Biochemist: The target is troponin C, isoform 1, from Balanus nubilus: SPDGEYAEETGLEKEQIVVLRRAFDSFDRDKKGYISPETVSDILRMMGIKVSSTSFKQIIEEIDEDGSGQIEFSEFLQLAAKFLIEEDEEAMMKELKEAFRLYDKEGNGYITTQTLKEILHELDARLTAEELVGIIEEIDEDGSGTVDFDEFMAMMTG

The starting minibinder is: MNFSRKTRRVLDKLFRSIFIKRNIRRLFIFLKLIRFVLKLEGDEELIREVDEVREELEDFYENGTPEEAEEVFARIYRKIRRILA

Folding the sequences together gives this model.
Amino acid sequence: SPDGEYAEETGLEKEQIVVLRRAFDSFDRDKKGYISPETVSDILRMMGIKVSSTSFKQIIEEIDEDGSGQIEFSEFLQLAAKFLIEEDEEAMMKELKEAFRLYDKEGNGYITTQTLKEILHELDARLTAEELVGIIEEIDEDGSGTVDFDEFMAMMTG
Amino acid sequence: MNFSRKTRRVLDKLFRSIFIKRNIRRLFIFLKLIRFVLKLEGDEELIREVDEVREELEDFYENGTPEEAEEVFARIYRKIRRILA
């Protein structure tokens, strides 16, 4: 079926393709087989996805090769897949960067070892205070009391 | 790097926790899309079912553990499939 082919091309789940088709069809009332980039933007916004206008234009230029302003269903799925499924190594880096930002609430450019200790304790309540101290001492070898982004990345991926 | 086995295990658990939370946020996006489509179709009963699934996912996001993730995701996907059937 066409949906099976789209699943292979995009990596989207069958359920996601069904829902995206229903959304696409709701805006393609004349059954022309395409929608405008503005309509795609509206659908993404309704999903709660924040996309900068620069990133969006770049993605549309890649998908709409002839500059027609006509986004076909297969192209719509390719774009939606970028927001609905996890990518490889880039997704790992992006997610760890977002996690770092969440842990560094004040935006200082580092996570304190006290904050990290609290995070680890919530993650695994069976860790004793002595075990937590030992883990933190391994992470913070120089005793700075902080873990910057590069150190955070190294500890998560090493 | 040169972490002890115990420390590496804990850090791997943190790593998994981070990815579980990202997967949850992506699922919230998917639920919003489903809700939007159901609103266009006017199916208020199914909208309520989607809202109940969203609430379950919110509770897991705030209070859940990584060990619970597989079971919770499986349950939520079953409910989604039922809603879309």

All structures and effects on binding discussed here are computed predictions, not measurements.

What happens when binder Arg26 goes to Glu?

Structural biologist: It ranks far worse. Arg26, on the binder's first helix, lies against target Ile85 and Glu86. A glutamate might be repelled there, but the variant cannot be placed reliably on the target, so that is only an inference.

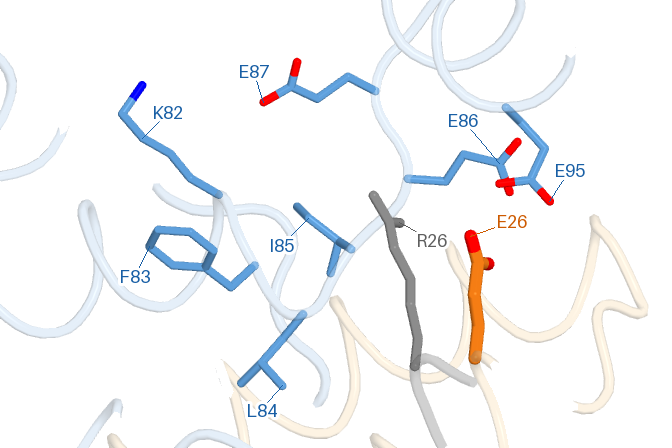
Binder Arg26 to Glu, overlaid on the earlier pose near target Ile85 and Glu86, with the old side chain gray, the new one orange and target residues blue. Dashes in these pictures mark polar contacts in a single prediction; only those that persist from model to model count as bonds in the text.

Biochemist: And binder Val37 to Leu, further along that helix?

Structural biologist: Predicted affinity is much lower. The valine fits against target Arg22 and Ala23, where a longer side chain may lack room, though no dependable pose emerges to show it.

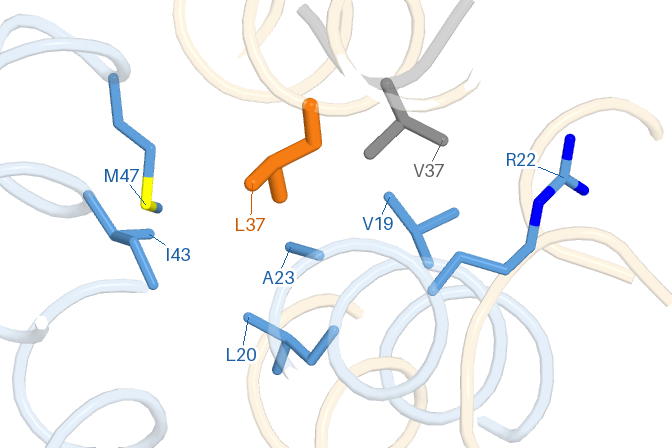
Binder Val37 to Leu, overlaid on the earlier pose near target Arg22 and Ala23.

Biochemist: What about binder Lys6 to His together with Arg26 to Asn?

Structural biologist: The ranking hardly moves. Position 6 trades a salt bridge with target Glu131 for packing on target Ile135, and Asn26 makes no lasting contact. In this pairing, at least, the arginine is dispensable.

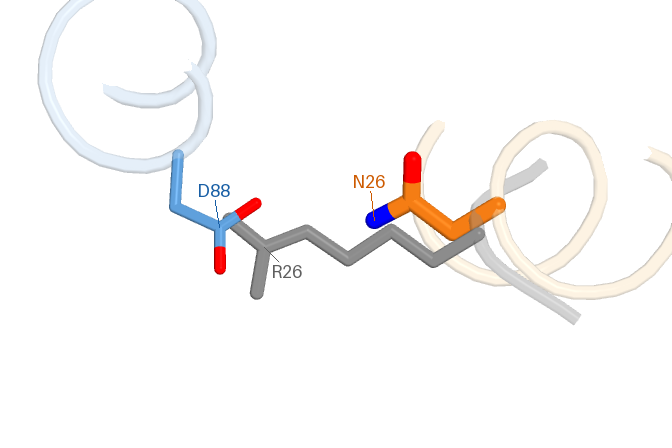
Binder Arg26 to Asn near target Asp88, with the old binder overlaid on the new pose.

Biochemist: Suppose the binder takes Lys6 to Val and Phe30 to Tyr?

Structural biologist: Predicted affinity is about the same. Val6 gives up the salt bridge and only grazes target Ile135. Tyr30 keeps target Gln16 but loses the phenylalanine's contacts with target Glu15 and Val19. The starting design remains the template, the running best on which each step builds.

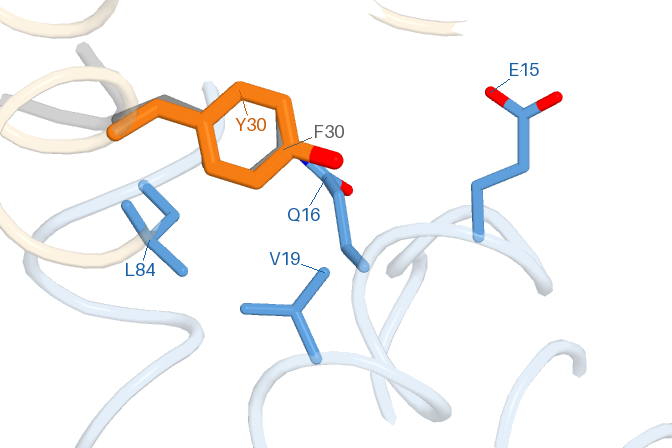
Binder Phe30 to Tyr beside target Glu15, Gln16 and Val19.

Biochemist: How does binder Arg26 to His fare?

Structural biologist: It is predicted to weaken binding greatly, and the complex has no trustworthy pose. Histidine is shorter and mostly neutral, so it may substitute poorly beside target Glu86, yet the tolerated asparagine is short and neutral too.

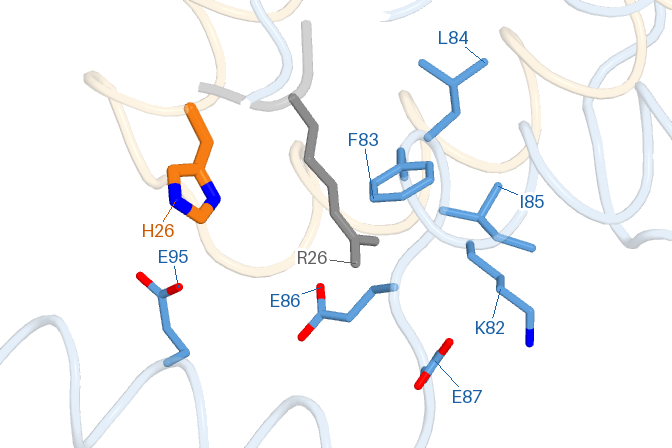
Binder Arg26 to His, overlaid on the earlier pose near target Ile85 and Glu86.

Biochemist: And binder Leu14 to Tyr with Lys32 to His?

Structural biologist: That ranks about level with the template. Tyr14 keeps target Leu123 and exchanges target Met156 for Ile119 and Leu120, while His32 rests on target Met47 as the lysine does. The hydrophobic patch around binder position 14 seems to accept a ring without clear benefit.

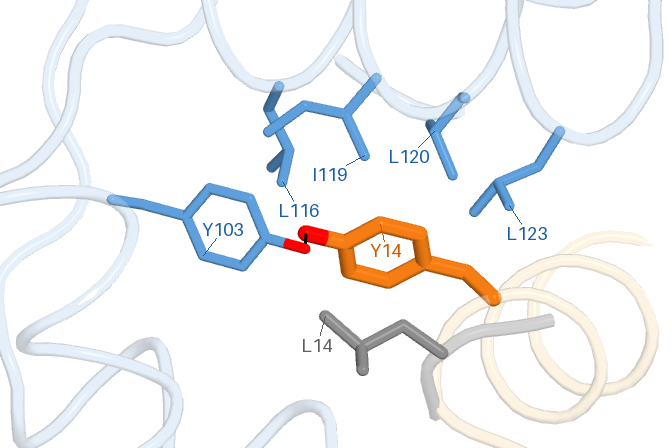
Binder Leu14 to Tyr near target Ile119, Leu120 and Leu123, with the old binder overlaid on the new pose.

Biochemist: What does binder Arg26 to Tyr do?

Structural biologist: It ranks far worse, with no convincing placement. Perhaps rings fit badly beside target Ile85 and Glu86, and an acid is repelled, while a small neutral amide simply stays clear.

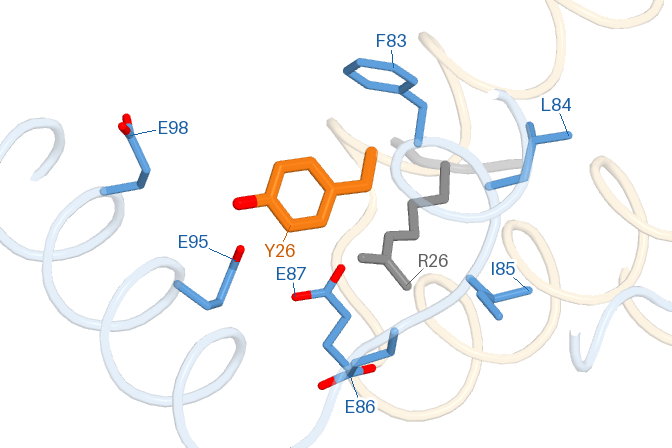
Binder Arg26 to Tyr, overlaid on the earlier pose near target Ile85 and Glu86.

Biochemist: The next step pairs binder Phe3 to Val with Arg22 to His. What follows?

Structural biologist: The pair ranks better and becomes the template. Binder position 22 gives up a salt bridge with target Glu95. Instead, the histidine nestles against target Asp88, Ala91 and Met92, hydrogen bonding to Asp88 and the Met92 backbone. Val3, in the binder's opening loop, keeps target Glu138 but loses Ile139 and Met155. This step alone cannot apportion the credit.

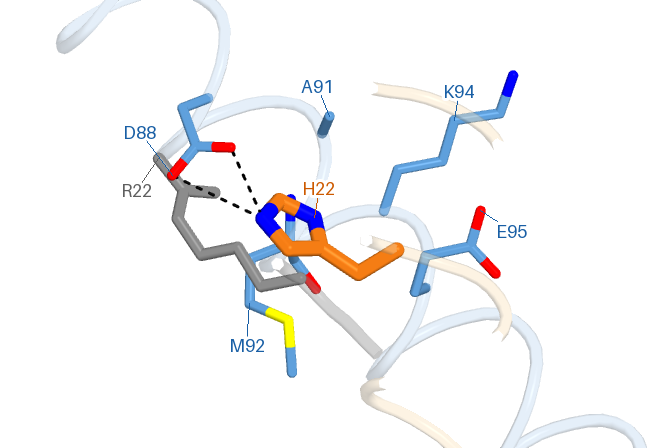
Binder Arg22 to His among target Asp88, Ala91, Met92 and Glu95.

Biochemist: Then binder Arg9 to Tyr and His22 to Lys?

Structural biologist: Predicted affinity is lower. Lys22 leans on target Glu95 without the histidine's hydrogen bonds. Neither residue at binder position 9 holds a steady contact, so the lysine is the likelier cause, though it is not isolated.

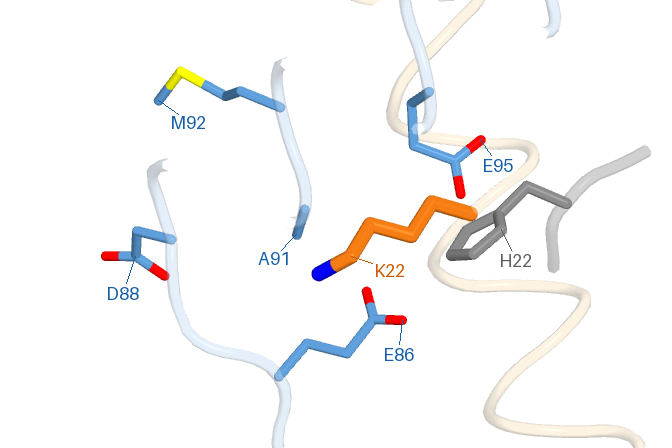
Binder His22 to Lys near target Asp88, Met92 and Glu95.

Biochemist: What if binder His22 goes back to Arg, with Val3 kept?

Structural biologist: That ranks far worse. The arginine touches target Asp88 and Met92 without hydrogen bonding to them, and the pose shifts, taking binder Val10 off target Leu120. This isolates His22 as important to the template, probably because its compact ring can pack and hydrogen bond at once.

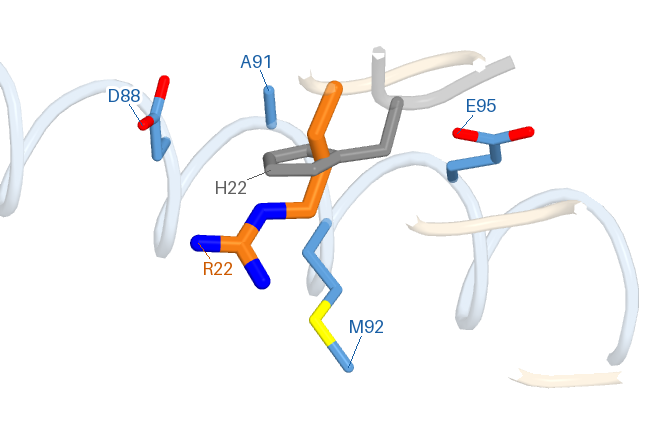
Binder His22 to Arg near target Asp88, Ala91 and Met92.

Biochemist: How about binder Ile18 to Phe?

Structural biologist: The replacement is predicted to weaken binding. The ring keeps target Leu96 and Ala99 and reaches Met156, but binder His22 loses its hydrogen bond to target Asp88, and binder Leu14 leaves target Tyr103. The added bulk may unsettle its neighbours.

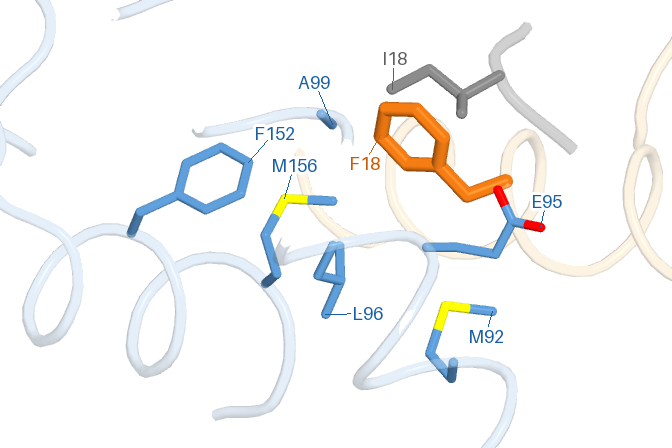
Binder Ile18 to Phe beside target Leu96, Ala99 and Met156.

Biochemist: And binder His22 to Lys with Arg26 to Gly?

Structural biologist: Predicted affinity is far lower, and the pose is uncertain. The pair removes both the histidine and the salt bridge that Arg26 makes with target Asp88 in this template. Glycine may also loosen the helix.

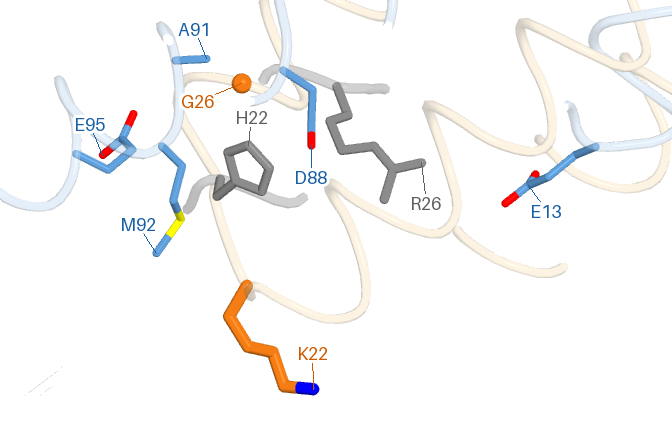
Binder His22 to Lys and Arg26 to Gly, overlaid on the earlier pose near target Asp88 and Met92.

Biochemist: What comes of binder Glu41 to Trp?

Structural biologist: It ranks much worse. The glutamate forms a salt bridge with the target's own Arg22, whereas tryptophan only lies against it. Packing apparently cannot replace that charge pairing. Binder His22 also loses its hydrogen bond to the target Met92 backbone.

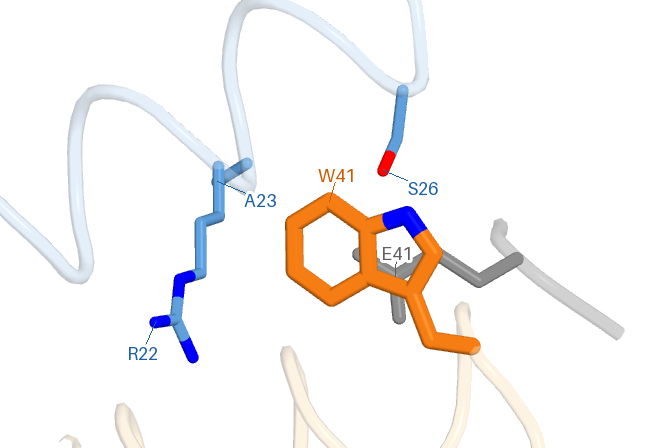
Binder Glu41 to Trp beside target Arg22, Ala23 and Ser26.

Biochemist: And binder Phe30 to Leu?

Structural biologist: Predicted affinity is far higher, making this the template. Leu30 keeps target Glu15 and Gln16 and lets go of Val19, which hardly explains the gain. Further away, binder Phe15 leaves target Met92 and picks up Leu96, Phe152 and Met155, so the smaller side chain may let the helix seat better.

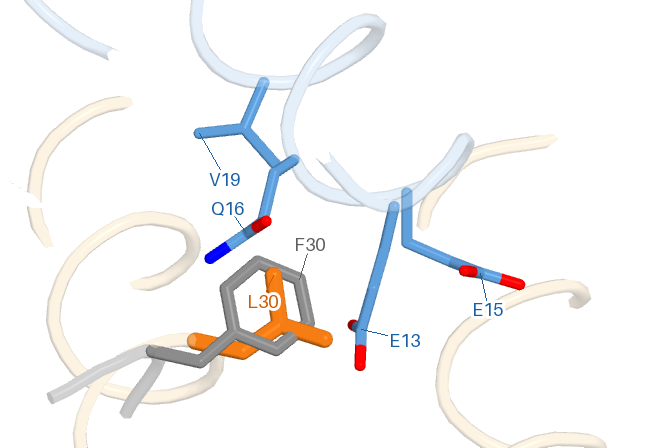
Binder Phe30 to Leu beside target Glu15, Gln16 and Val19.

Biochemist: What about binder Phe15 to Glu?

Structural biologist: It ranks worse. The phenylalanine sits among target Leu96, Phe152, Met155 and Met156, and glutamate retains only Met156. A charge presumably suits this nonpolar patch poorly.

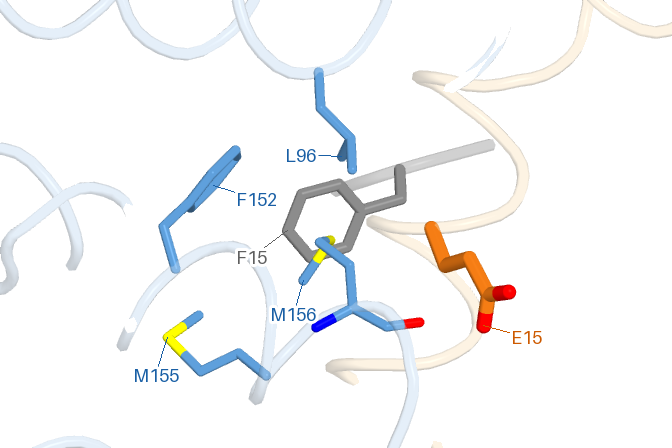
Binder Phe15 to Glu among target Leu96, Phe152, Met155 and Met156.

Biochemist: How does binder Leu30 to Ala compare?

Structural biologist: It is predicted to weaken binding. Alanine no longer holds target Glu15 and Gln16, and Tyr77 and Ile80, on the binder's third helix, lose their packing on target Glu15. An intermediate size seems to fit best.

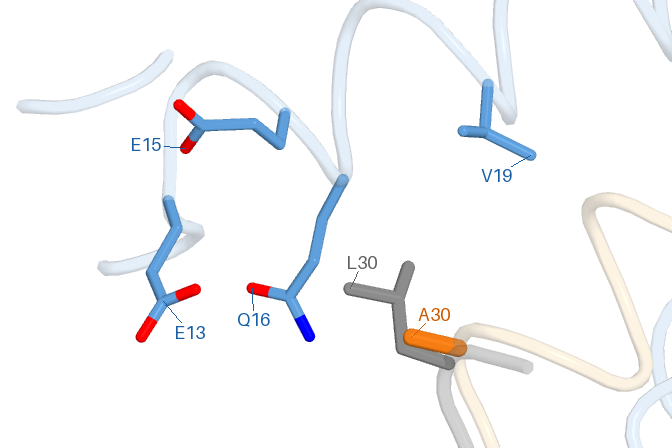
Binder Leu30 to Ala near target Glu13, Glu15 and Gln16.

Biochemist: And binder Leu33 to His?

Structural biologist: That ranks better and is carried forward. His33 preserves the leucine's packing on target Met47 and Ile49 and adds hydrogen bonds to target Gln16 and the Met47 backbone. A polar ring plausibly suits a spot where nonpolar and polar groups meet.

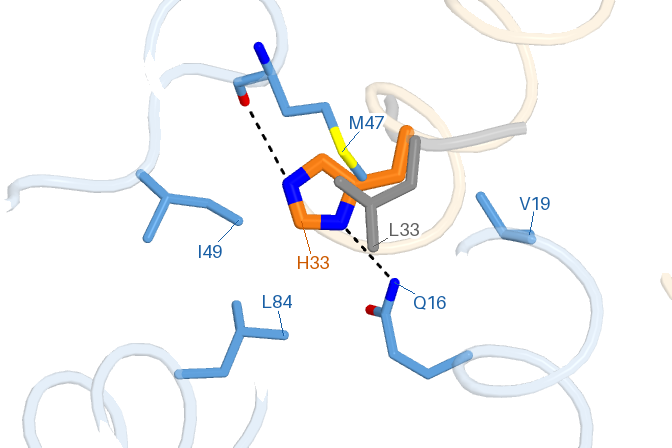
Binder Leu33 to His beside target Gln16, Met47 and Ile49.

Biochemist: Which design ranks best overall?

Structural biologist: The binder carrying Phe3 to Val, Arg22 to His, Phe30 to Leu and Leu33 to His, which ranks far better than the start and has a confidently predicted interface: MNVSRKTRRVLDKLFRSIFIKHNIRRLFILLKHIRFVLKLEGDEELIREVDEVREELEDFYENGTPEEAEEVFARIYRKIRRILA

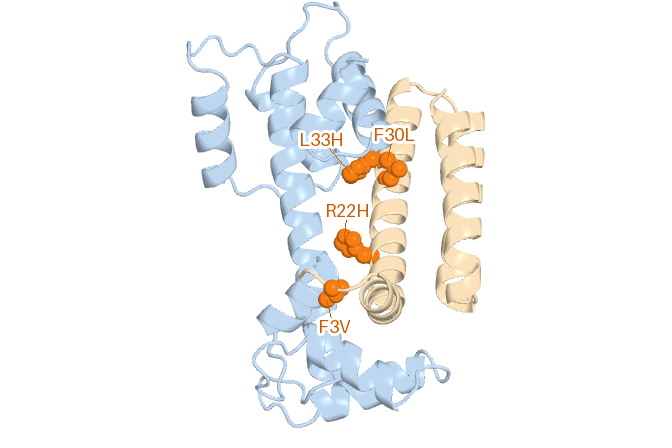
The whole final complex, with the target pale blue, the binder pale orange and side chains that differ from the start as orange spheres.

Biochemist: So what does this target want from a binder?

Structural biologist: The predictions favor a long helix with closely fitted nonpolar side chains: Phe15 in the patch around target Phe152 and Met156, Leu30 against target Glu15 and Gln16, and Val37 by target Ala23. They favor histidines that both pack and hydrogen bond, at binder position 22 facing target Asp88 and at 33 facing target Gln16 and Met47. They also favor keeping binder Glu41 paired with target Arg22, and binder Arg26 with target Asp88, although asparagine at 26 is tolerated in one earlier pairing.

On the binder, they argue against extra bulk at 18 or 37, an acid at 15 or 26, rings at 26, long basic side chains at 22, tryptophan at 41, and trimming position 30 to alanine.